# A nanobody against a thiamin pyrophosphokinase thiamin-binding domain protein

The target is a thiamin pyrophosphokinase thiamin-binding domain-containing protein from Candidatus Atribacteria bacterium 4572_76, and the sequence may cover only one domain. Its site consists of short strands and loops that mix hydrophobic side chains with polar groups.

Target: MTAFIKEPGLEMGIIEREKIFFRKIGAGLSLIPLDEKVSGVTITGCKYSLEAGSLLRYKTRGISNIIEQEKAVITVENGLLSYVLNNDISSSTIPD

Starting nanobody (VHH): QVQLQESGGGLVQAGGSLRLSCAASGRLSDFNNVGWFRQAPGKEREFVAAIEWSGGSTYDADSVKGRFAISRDNAKNTVYLQMNSLKPEDTAVYYCAASGYNVGYDSREFYQYWGQGTQVTVSS

A model of the two together, with the target as the first chain:
């Protein structure tokens, strides 16, 4: 896919234990397991909640969510997650 | 947001059949997985069957393979669980659930929306 970022609102990082997002309502959030198994993944403040779920790298490259509350929290008990947060202005003011 | 309501539970003799229905207030096509779980007294809620909405693929727990079948009716916005050859160990509260995730069809923690449950009792 060829794409141009007009207003980059892209944040990426690693979650070892906990990551908290403030004031990101509407942002797309992808979580990618970096280990073969990442367990105890809990997600609050997003469209789809998760409580102590396991993400297995051989079954999925990641899961997608949307932040819906002012405070969104991701916690992990074991393993490493990476995240991609897309806070692109197109998701809030321009269609698509 | 969706509200789920199960129906069709009841008392049935071993070897009998029941068909459970799950009606939804919102479009089930907006979810990736819709499924059935059950909880027997003193046990954890366990996976029974799921359907991947877009592709129509179905999945069954080993304990019900060949006896239960999940299906859907898009026009009625409804999911069904046909239960045949019922055994006393199938006695449980059956829950309909919907998930926005495209993984974890057999894992209850990946489901965000749950009905209140319908009791199925299989007498010997």
């Amino acid at each position: 896919m060829t794409a141009f970022i007009k207003e980059p609102g892209l944040e990426m990082g690693i979650i070892e234990r906990e990551k908290i997002f403030f004031r990101k309502i509407g942002a797309g959030l992808s979580l990618i397991p970096l280990d073969e198994k990442v367990s105890g993944v809990t997600i609050t403040g997003c469209k789809y909640s998760l409580e102590a779920g396991s993400l297995l790298r051989y079954k999925t490259r990641g899961i997608s969510n949307i932040i819906e509350q002012e405070k969104a929290v991701i916690t992990v008990e074991n393993g490493l997650l990476s995240y991609v947060l897309n806070n692109d202005i197109s998701s809030s003011t321009i269609p698509d | 947001q969706v509200q789920l309501q199960e129906s069709g539970g009841g008392l049935v003799q071993a070897g009998g059949s029941l068909r459970l229905s799950c009606a939804a207030s919102g479009r089930l096509s907006d979810f990736n997985n819709v499924g059935w779980f059950r909880q027997a007294p003193g046990k954890e809620r366990e996976f029974v069957a799921a359907i991947e909405w877009s592709g129509g693929s179905t999945y069954d727990a080993d304990s019900v393979k060949g006896r239960f079948a999940i299906s859907r009716d898009n026009a009625k916005n409804t999911v069904y669980l046909q239960m045949n050859s019922l055994k006393p160990e199938d006695t449980a509260v059956y829950y309909c659930a919907a998930s926005g995730y495209n993984v974890g069809y057999d894992s209850r923690e990946f489901y965000q929306y749950w009905g209140q449950g319908t009791q199925v009792t299989v007498s010997s």

Every structure and outcome here is computed, and no binding has been measured. Numbering is sequential along each chain and follows no antibody scheme.

The nanobody initially engages through CDR3. Its Y101 and Q112 meet target Y48 and S49, its V103 rests on target T60, and its E109 and F110 lie against target L50. Each design alters the template, meaning the best sequence so far, and changes carry forward only when a design becomes the template. All changed residues belong to the nanobody.

## CDR3 over target L50, L55 and T60

The first design is E109→D/F110→Y. E109 touches target L50 and G53, while F110 sits on target L50 and L55. The predicted effect is strongly negative, and no reliable pose emerges. A hydroxyl may be unwelcome between two leucines, though the shortened acid could also contribute.

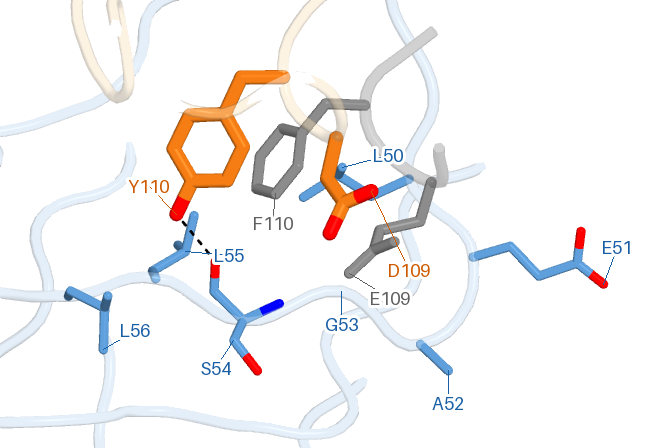
E109→D/F110→Y near target L50, G53 and L55, with old side chains gray, new ones orange and target residues blue. Only one of the repeated predictions is pictured each time, with dashes for its possible hydrogen bonds; some don't hold up in repeat predictions, and the text doesn't count them.

In V103→A/G104→Y, the valine contacts target T60 and the glycine has no steady partner. This design is far superior by the score and becomes the template. A103 still reaches T60, while Y104 lies against target L55, K59, T60 and I63 and hydrogen-bonds to the backbone of target L56. F110 gains target I63, and Y101 loses target L50. The tyrosine probably covers previously unused surface, although the smaller alanine may help too.

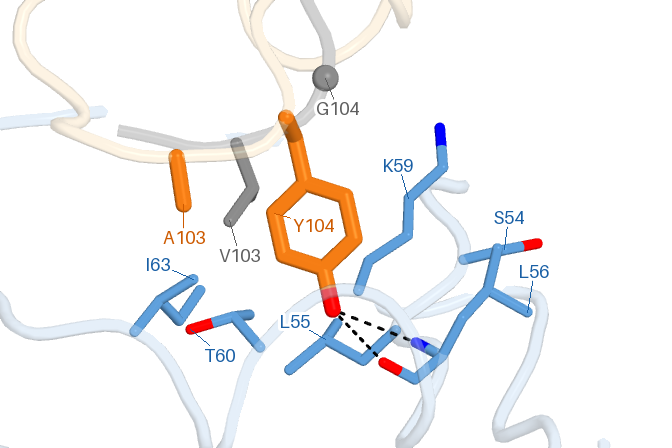
V103→A/G104→Y beside target L55, L56, K59, T60 and I63.

Next comes D30→S/G100→P/A103→F/S107→D. D30, in CDR1, has no stable contact. G100 grazes target Y48, A103 rests on target T60, and S107 brushes target K59. The result is far inferior by the score, and the complex cannot be placed with confidence. Proline may restrict the loop, or phenylalanine may crowd T60, but the changes cannot be separated.

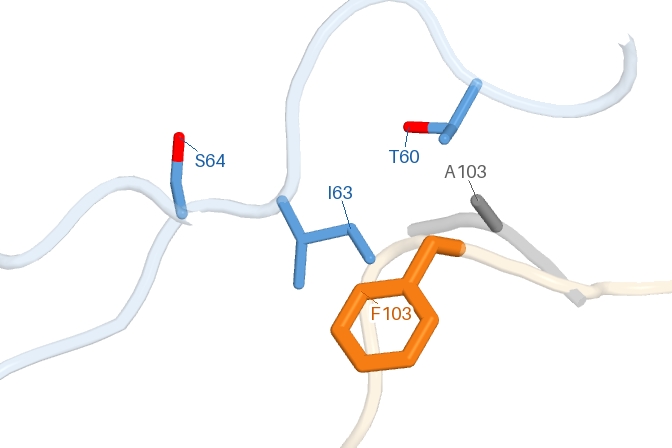
A103→F near target T60, I63 and S64.

## CDR3 from target Y48 to K59

Y101→F/E109→V alters a tyrosine that contacts target Y48, S49 and I63 and hydrogen-bonds to target N65 and the Y48 and S49 backbone. The glutamate touches target G53. The predicted effect is neutral, so the template stays. F101 gives up the hydrogen bonds but keeps the packing and adds target L50, while V109 only skims target L50, E51 and G53. The ring seems to matter more here than its hydroxyl.

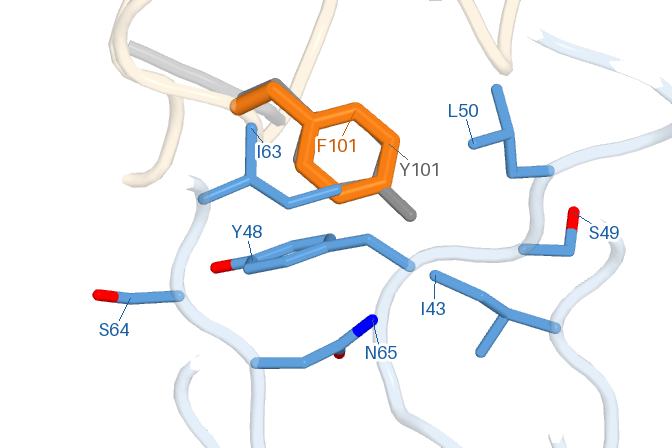
Y101→F among target Y48, S49, L50, I63 and N65.

Y101→T/Y104→Q/D106→N/F110→Y involves Y101 at target Y48, Y104 between target L55 and T60, and F110 on target L50 and I63. D106 forms a salt bridge with target K59. By the score the design is much inferior, with no credible pose. Removing two rings and a charge together plausibly strips away too much of the interface.

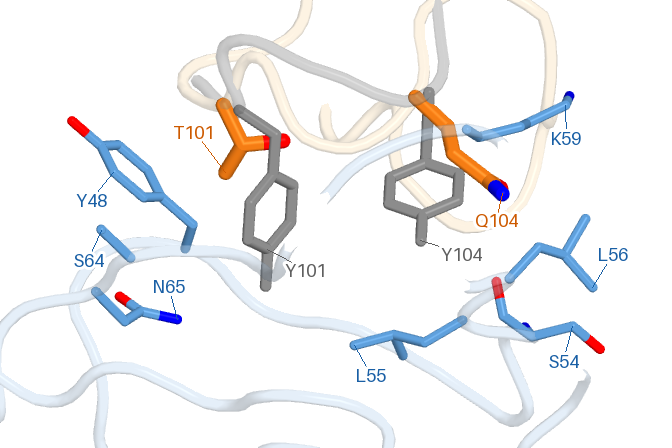
Y101→T/Y104→Q laid onto the template's pose, near target Y48, L55, K59 and N65.

F110→I/Q112→Y replaces the ring on target L50 and I63, along with a glutamine that touches target Y48 and hydrogen-bonds to the target S49 backbone. The predicted effect is sharply negative, and the pose becomes uncertain. Isoleucine may not cover what a flat ring does, and tyrosine may be unable to reproduce the glutamine's bond.

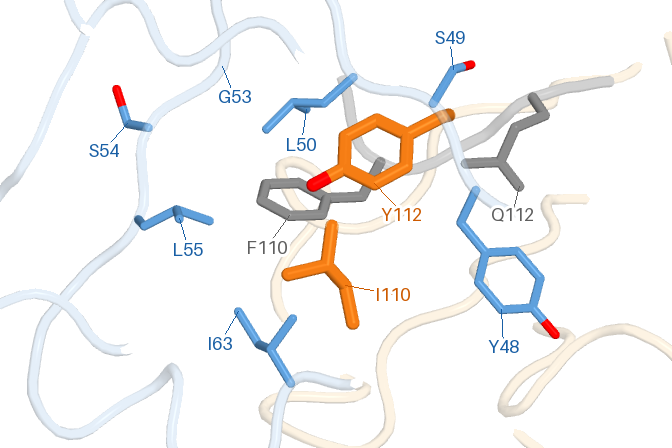
F110→I/Q112→Y near target Y48, S49, L50 and I63.

In Y101→W/Y104→F/D106→L/S107→I, the two tyrosines hydrogen-bond to the target backbone, at Y48 and S49 and at L56 respectively. D106 pairs with target K59, which S107 just reaches. This design proves far inferior by the score and has no dependable placement. The more hydrophobic side chains probably fail to compensate for the polar partners they remove.

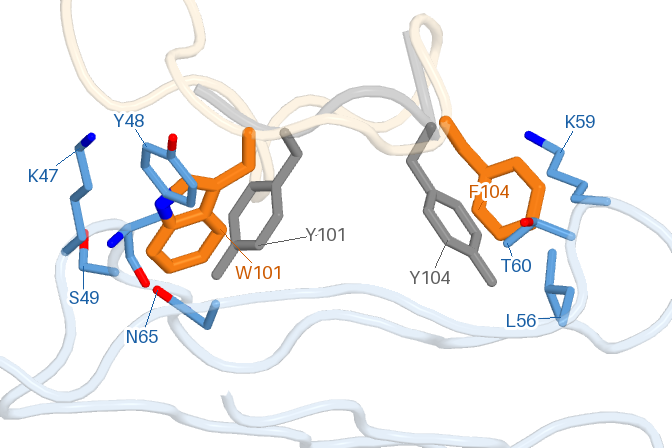
Y101→W/Y104→F laid onto the template's pose, near target Y48, S49, L56 and K59.

G100→P/Y104→A changes a glycine at the edge of target Y48 and the tyrosine spanning target L55, K59, T60 and I63. A large negative effect is predicted, without a trustworthy pose. Alanine cannot cover the same surface, and proline may also bend the loop unfavorably.

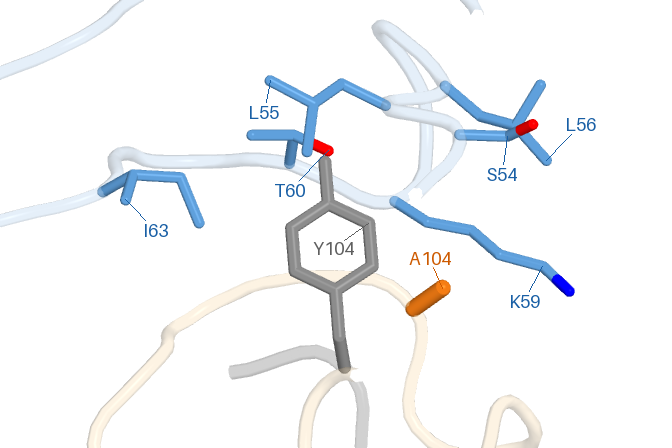
Y104→A beside target L55, L56, K59, T60 and I63.

## The margins of the interface

N32→R/S57→T/Y101→F/E109→V combines the earlier pair, at target Y48 and G53, with changes to the nanobody's N32 in CDR1 and S57 in CDR2, neither of which has a steady contact. The design is superior by the score and becomes the template. F101 again packs against target Y48, S49, L50 and I63, and V109 remains marginal. Since that pair alone is neutral, the gain appears to need R32, T57 or both. Neither touches the target consistently, so the contacts do not explain it.

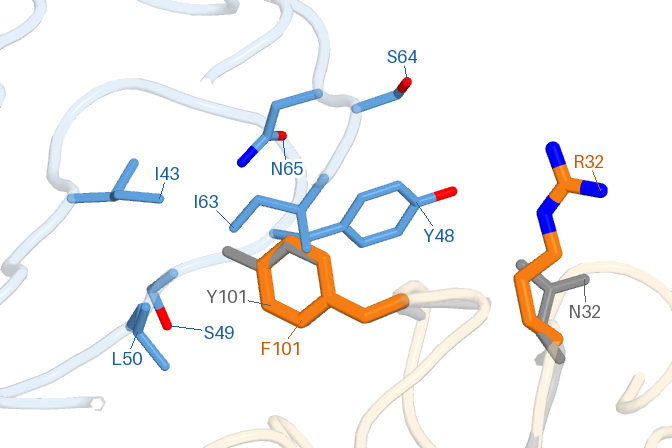
N32→R/Y101→F, with target Y48, S49, L50 and I63 drawn.

N102→T/S107→D changes two CDR3 residues that have no steady target partner in this template. The predicted effect is positive, and both changes are carried forward. The new residues make no lasting contact either, but in CDR1, D30 gains a backbone hydrogen bond to target Y48 and F31 settles against that residue. An indirect shift in the loops may be responsible.

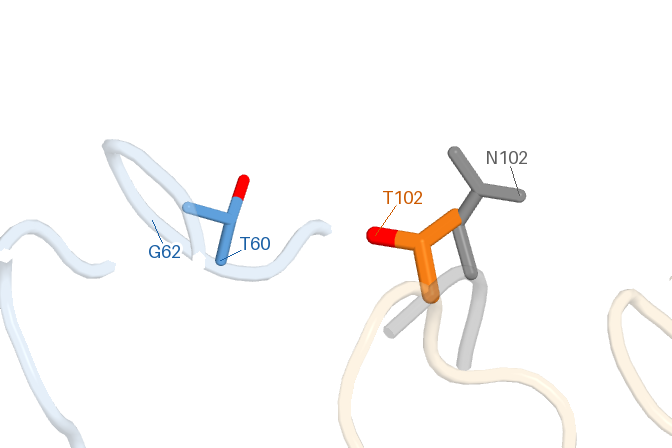
N102→T near target T60 and G62.

## The CDR3 rings and the target's hydrophobic patch

Y104→V/F110→H replaces the tyrosine bonded to the target L56 backbone and the phenylalanine now lying on target L50, G53 and L55. The design comes out far inferior by the score. V104 touches only target L56, while H110 keeps L50 and hydrogen-bonds to the target S54 backbone. That new bond apparently cannot offset the lost packing and the tyrosine's own bond.

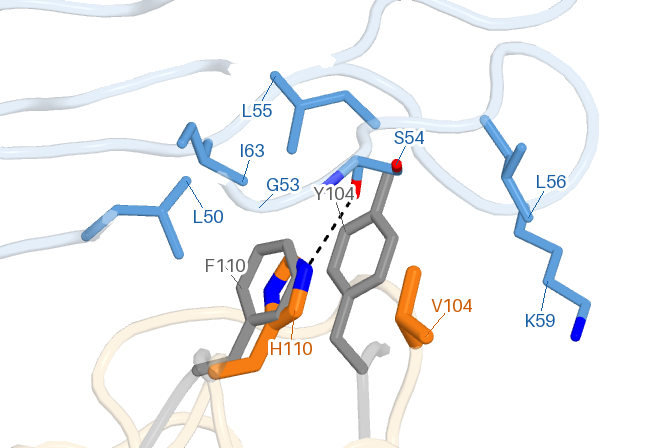
Y104→V/F110→H near target L50, S54, L55 and L56.

In F101→I/F110→M, the first ring contacts target Y48, L50 and I63, and the second target L50, G53 and L55. The predicted effect is heavily negative, and no convincing pose is found. Both replacements are hydrophobic, which suggests that ring shape matters in at least one position.

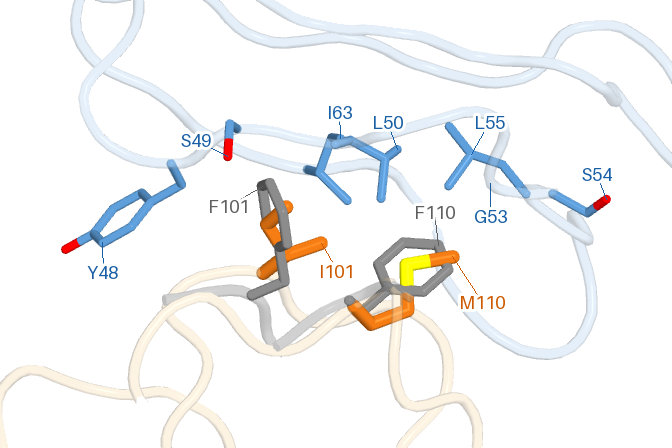
F101→I/F110→M near target Y48, L50, L55 and I63.

F101→W/D106→Y alters the ring on target Y48, L50 and I63 and the aspartate paired with target K59. By the score, it is far inferior. W101 keeps those contacts, adds target I43 and hydrogen-bonds to the target S49 backbone, but Y106 only grazes target L56 and K59. The salt bridge disappears, as do the CDR1 contacts with Y48 and the A103 contact with target T60. The larger ring may displace its neighbors, or the lost charge may be the main cost.

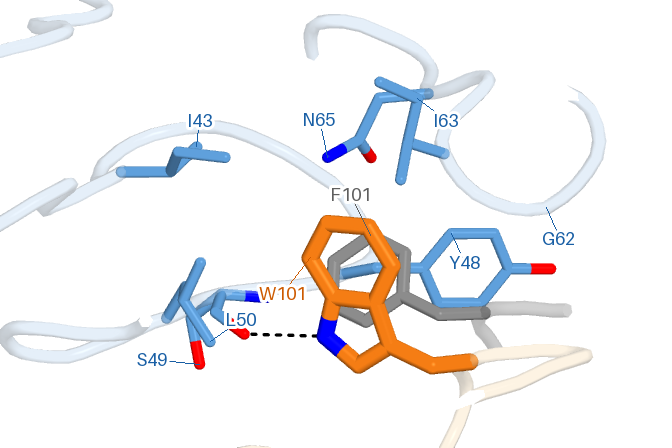
F101→W among target I43, Y48, S49, L50 and I63.

F101→L/F110→G changes the two rings that share target L50. Its predicted effect is strongly negative, leaving the pose unresolved. Glycine offers nothing to cover the target's leucines, and leucine probably fits the Y48 side less well than a ring.

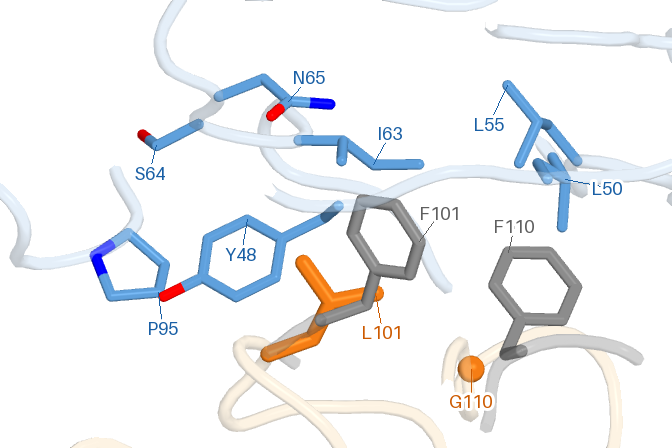
F101→L/F110→G near target Y48, L50, L55 and I63.

Y104→F/F110→Y moves a hydroxyl from the ring bonded to the target L56 backbone to the ring on target L50, G53 and L55. The design is far inferior by the score, with no reliable complex. The two rings seem not to be interchangeable, perhaps because a hydroxyl finds a good partner only at 104.

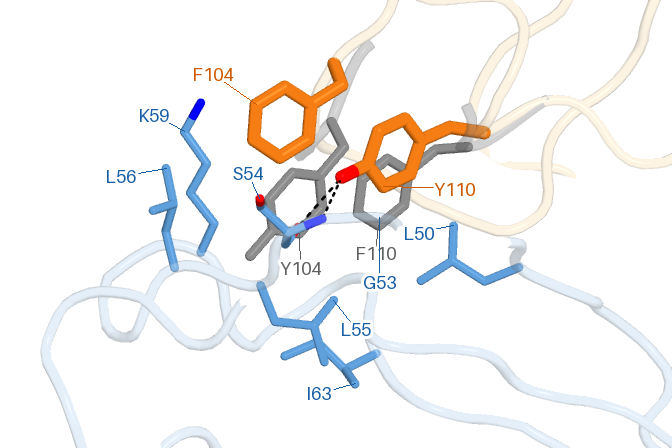
Y104→F/F110→Y near target L50, G53, L55 and L56.

## CDR1 and CDR3 around target Y48 and L56

In D30→G/Y104→F, D30 makes a backbone hydrogen bond with target Y48, and Y104 bonds to the target L56 backbone. The predicted effect is large and negative. G30 hardly reaches Y48, while F104 packs against target L55, L56, K59 and T60 but loses I63 and the hydrogen bond. Much of the packing survives, which points to the lost bonds, though neither change is isolated.

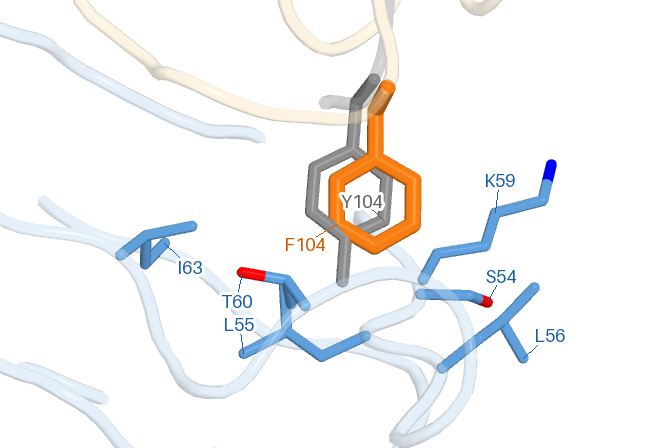
Y104→F beside target L55, L56, K59, T60 and I63.

D30→W/F31→L changes both CDR1 residues that contact target Y48. The score places this design as far inferior, and its pose is undetermined. Tryptophan may be too bulky at this edge, and leucine gives up a contact between aromatic rings.

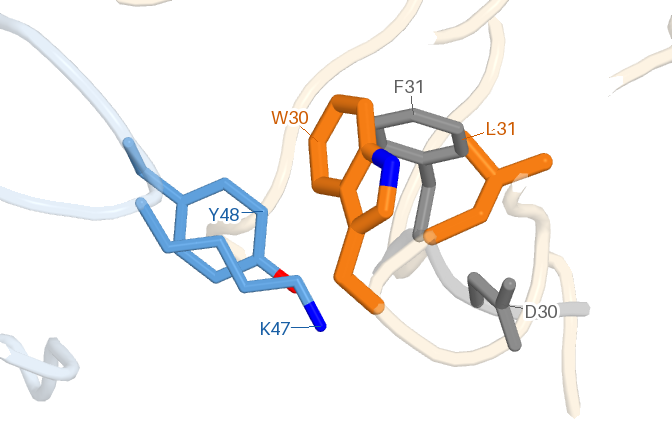
D30→W/F31→L laid onto the template's pose, near target K47 and Y48.

R32→P/F101→Y/A103→F/Y104→G involves R32, which has no steady contact, F101 on target Y48, L50 and I63, A103 on target T60, and Y104 across the target's L55 to I63 patch. The predicted effect is strongly negative, with no secure pose. Tyrosine at 101 is tolerated in earlier templates, so the missing ring at 104, bulk at 103 or proline in CDR1 are likelier causes.

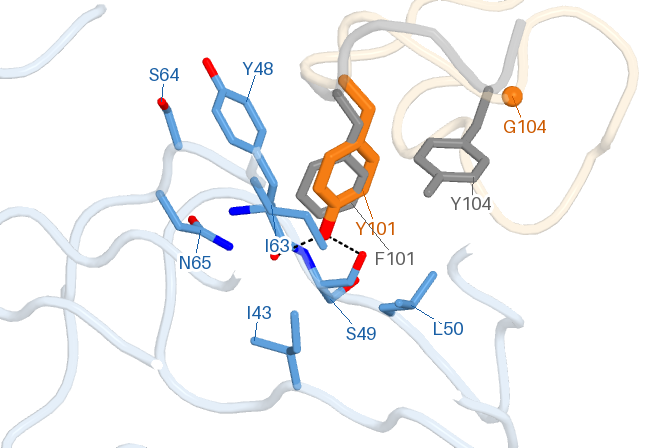
F101→Y/Y104→G, with target Y48, S49, L50, I63 and N65 drawn.

## What the target wants

The best design carries N32→R/S57→T/Y101→F/N102→T/V103→A/G104→Y/S107→D/E109→V. It is far superior to the start by the score, and its interface is predicted with confidence.

Best design: QVQLQESGGGLVQAGGSLRLSCAASGRLSDFRNVGWFRQAPGKEREFVAAIEWSGGTTYDADSVKGRFAISRDNAKNTVYLQMNSLKPEDTAVYYCAASGFTAYYDDRVFYQYWGQGTQVTVSS

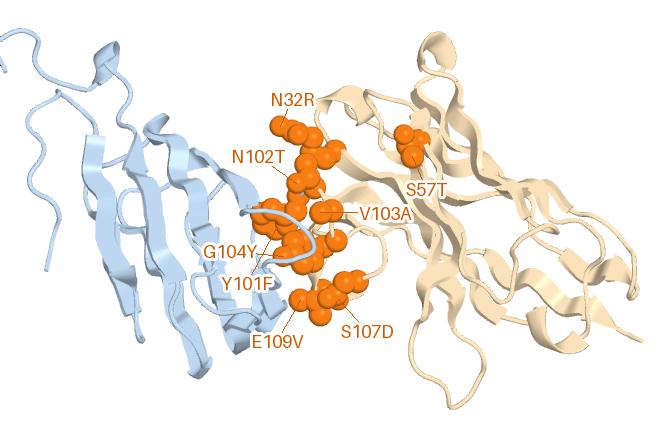
The final complex, with the target pale blue, the nanobody pale orange and side chains that differ from the start as orange spheres.

The predictions favor three CDR3 rings over the target's Y48, L50, L55 and I63. Position 101 takes phenylalanine or tyrosine, and 110 is best left as phenylalanine. Position 104 favors tyrosine, which both covers the surface and bonds to the target L56 backbone.

Around these rings, the models favor a small residue at 103 against target T60, aspartate at 106 opposite target K59, and glutamine at 112 for the target S49 backbone. D30 and F31 add CDR1 support at target Y48. Positions without steady contacts can also improve predicted binding, for reasons that remain unclear.

The predictions argue against removing any of the three rings, enlarging 101 to tryptophan, dropping the hydroxyl at 104 or adding one at 110. They also disfavor losing the charge at 106, proline at 100 and phenylalanine at 103. Every design contains several changes, so these preferences are inferred from recurring patterns and are not established position by position.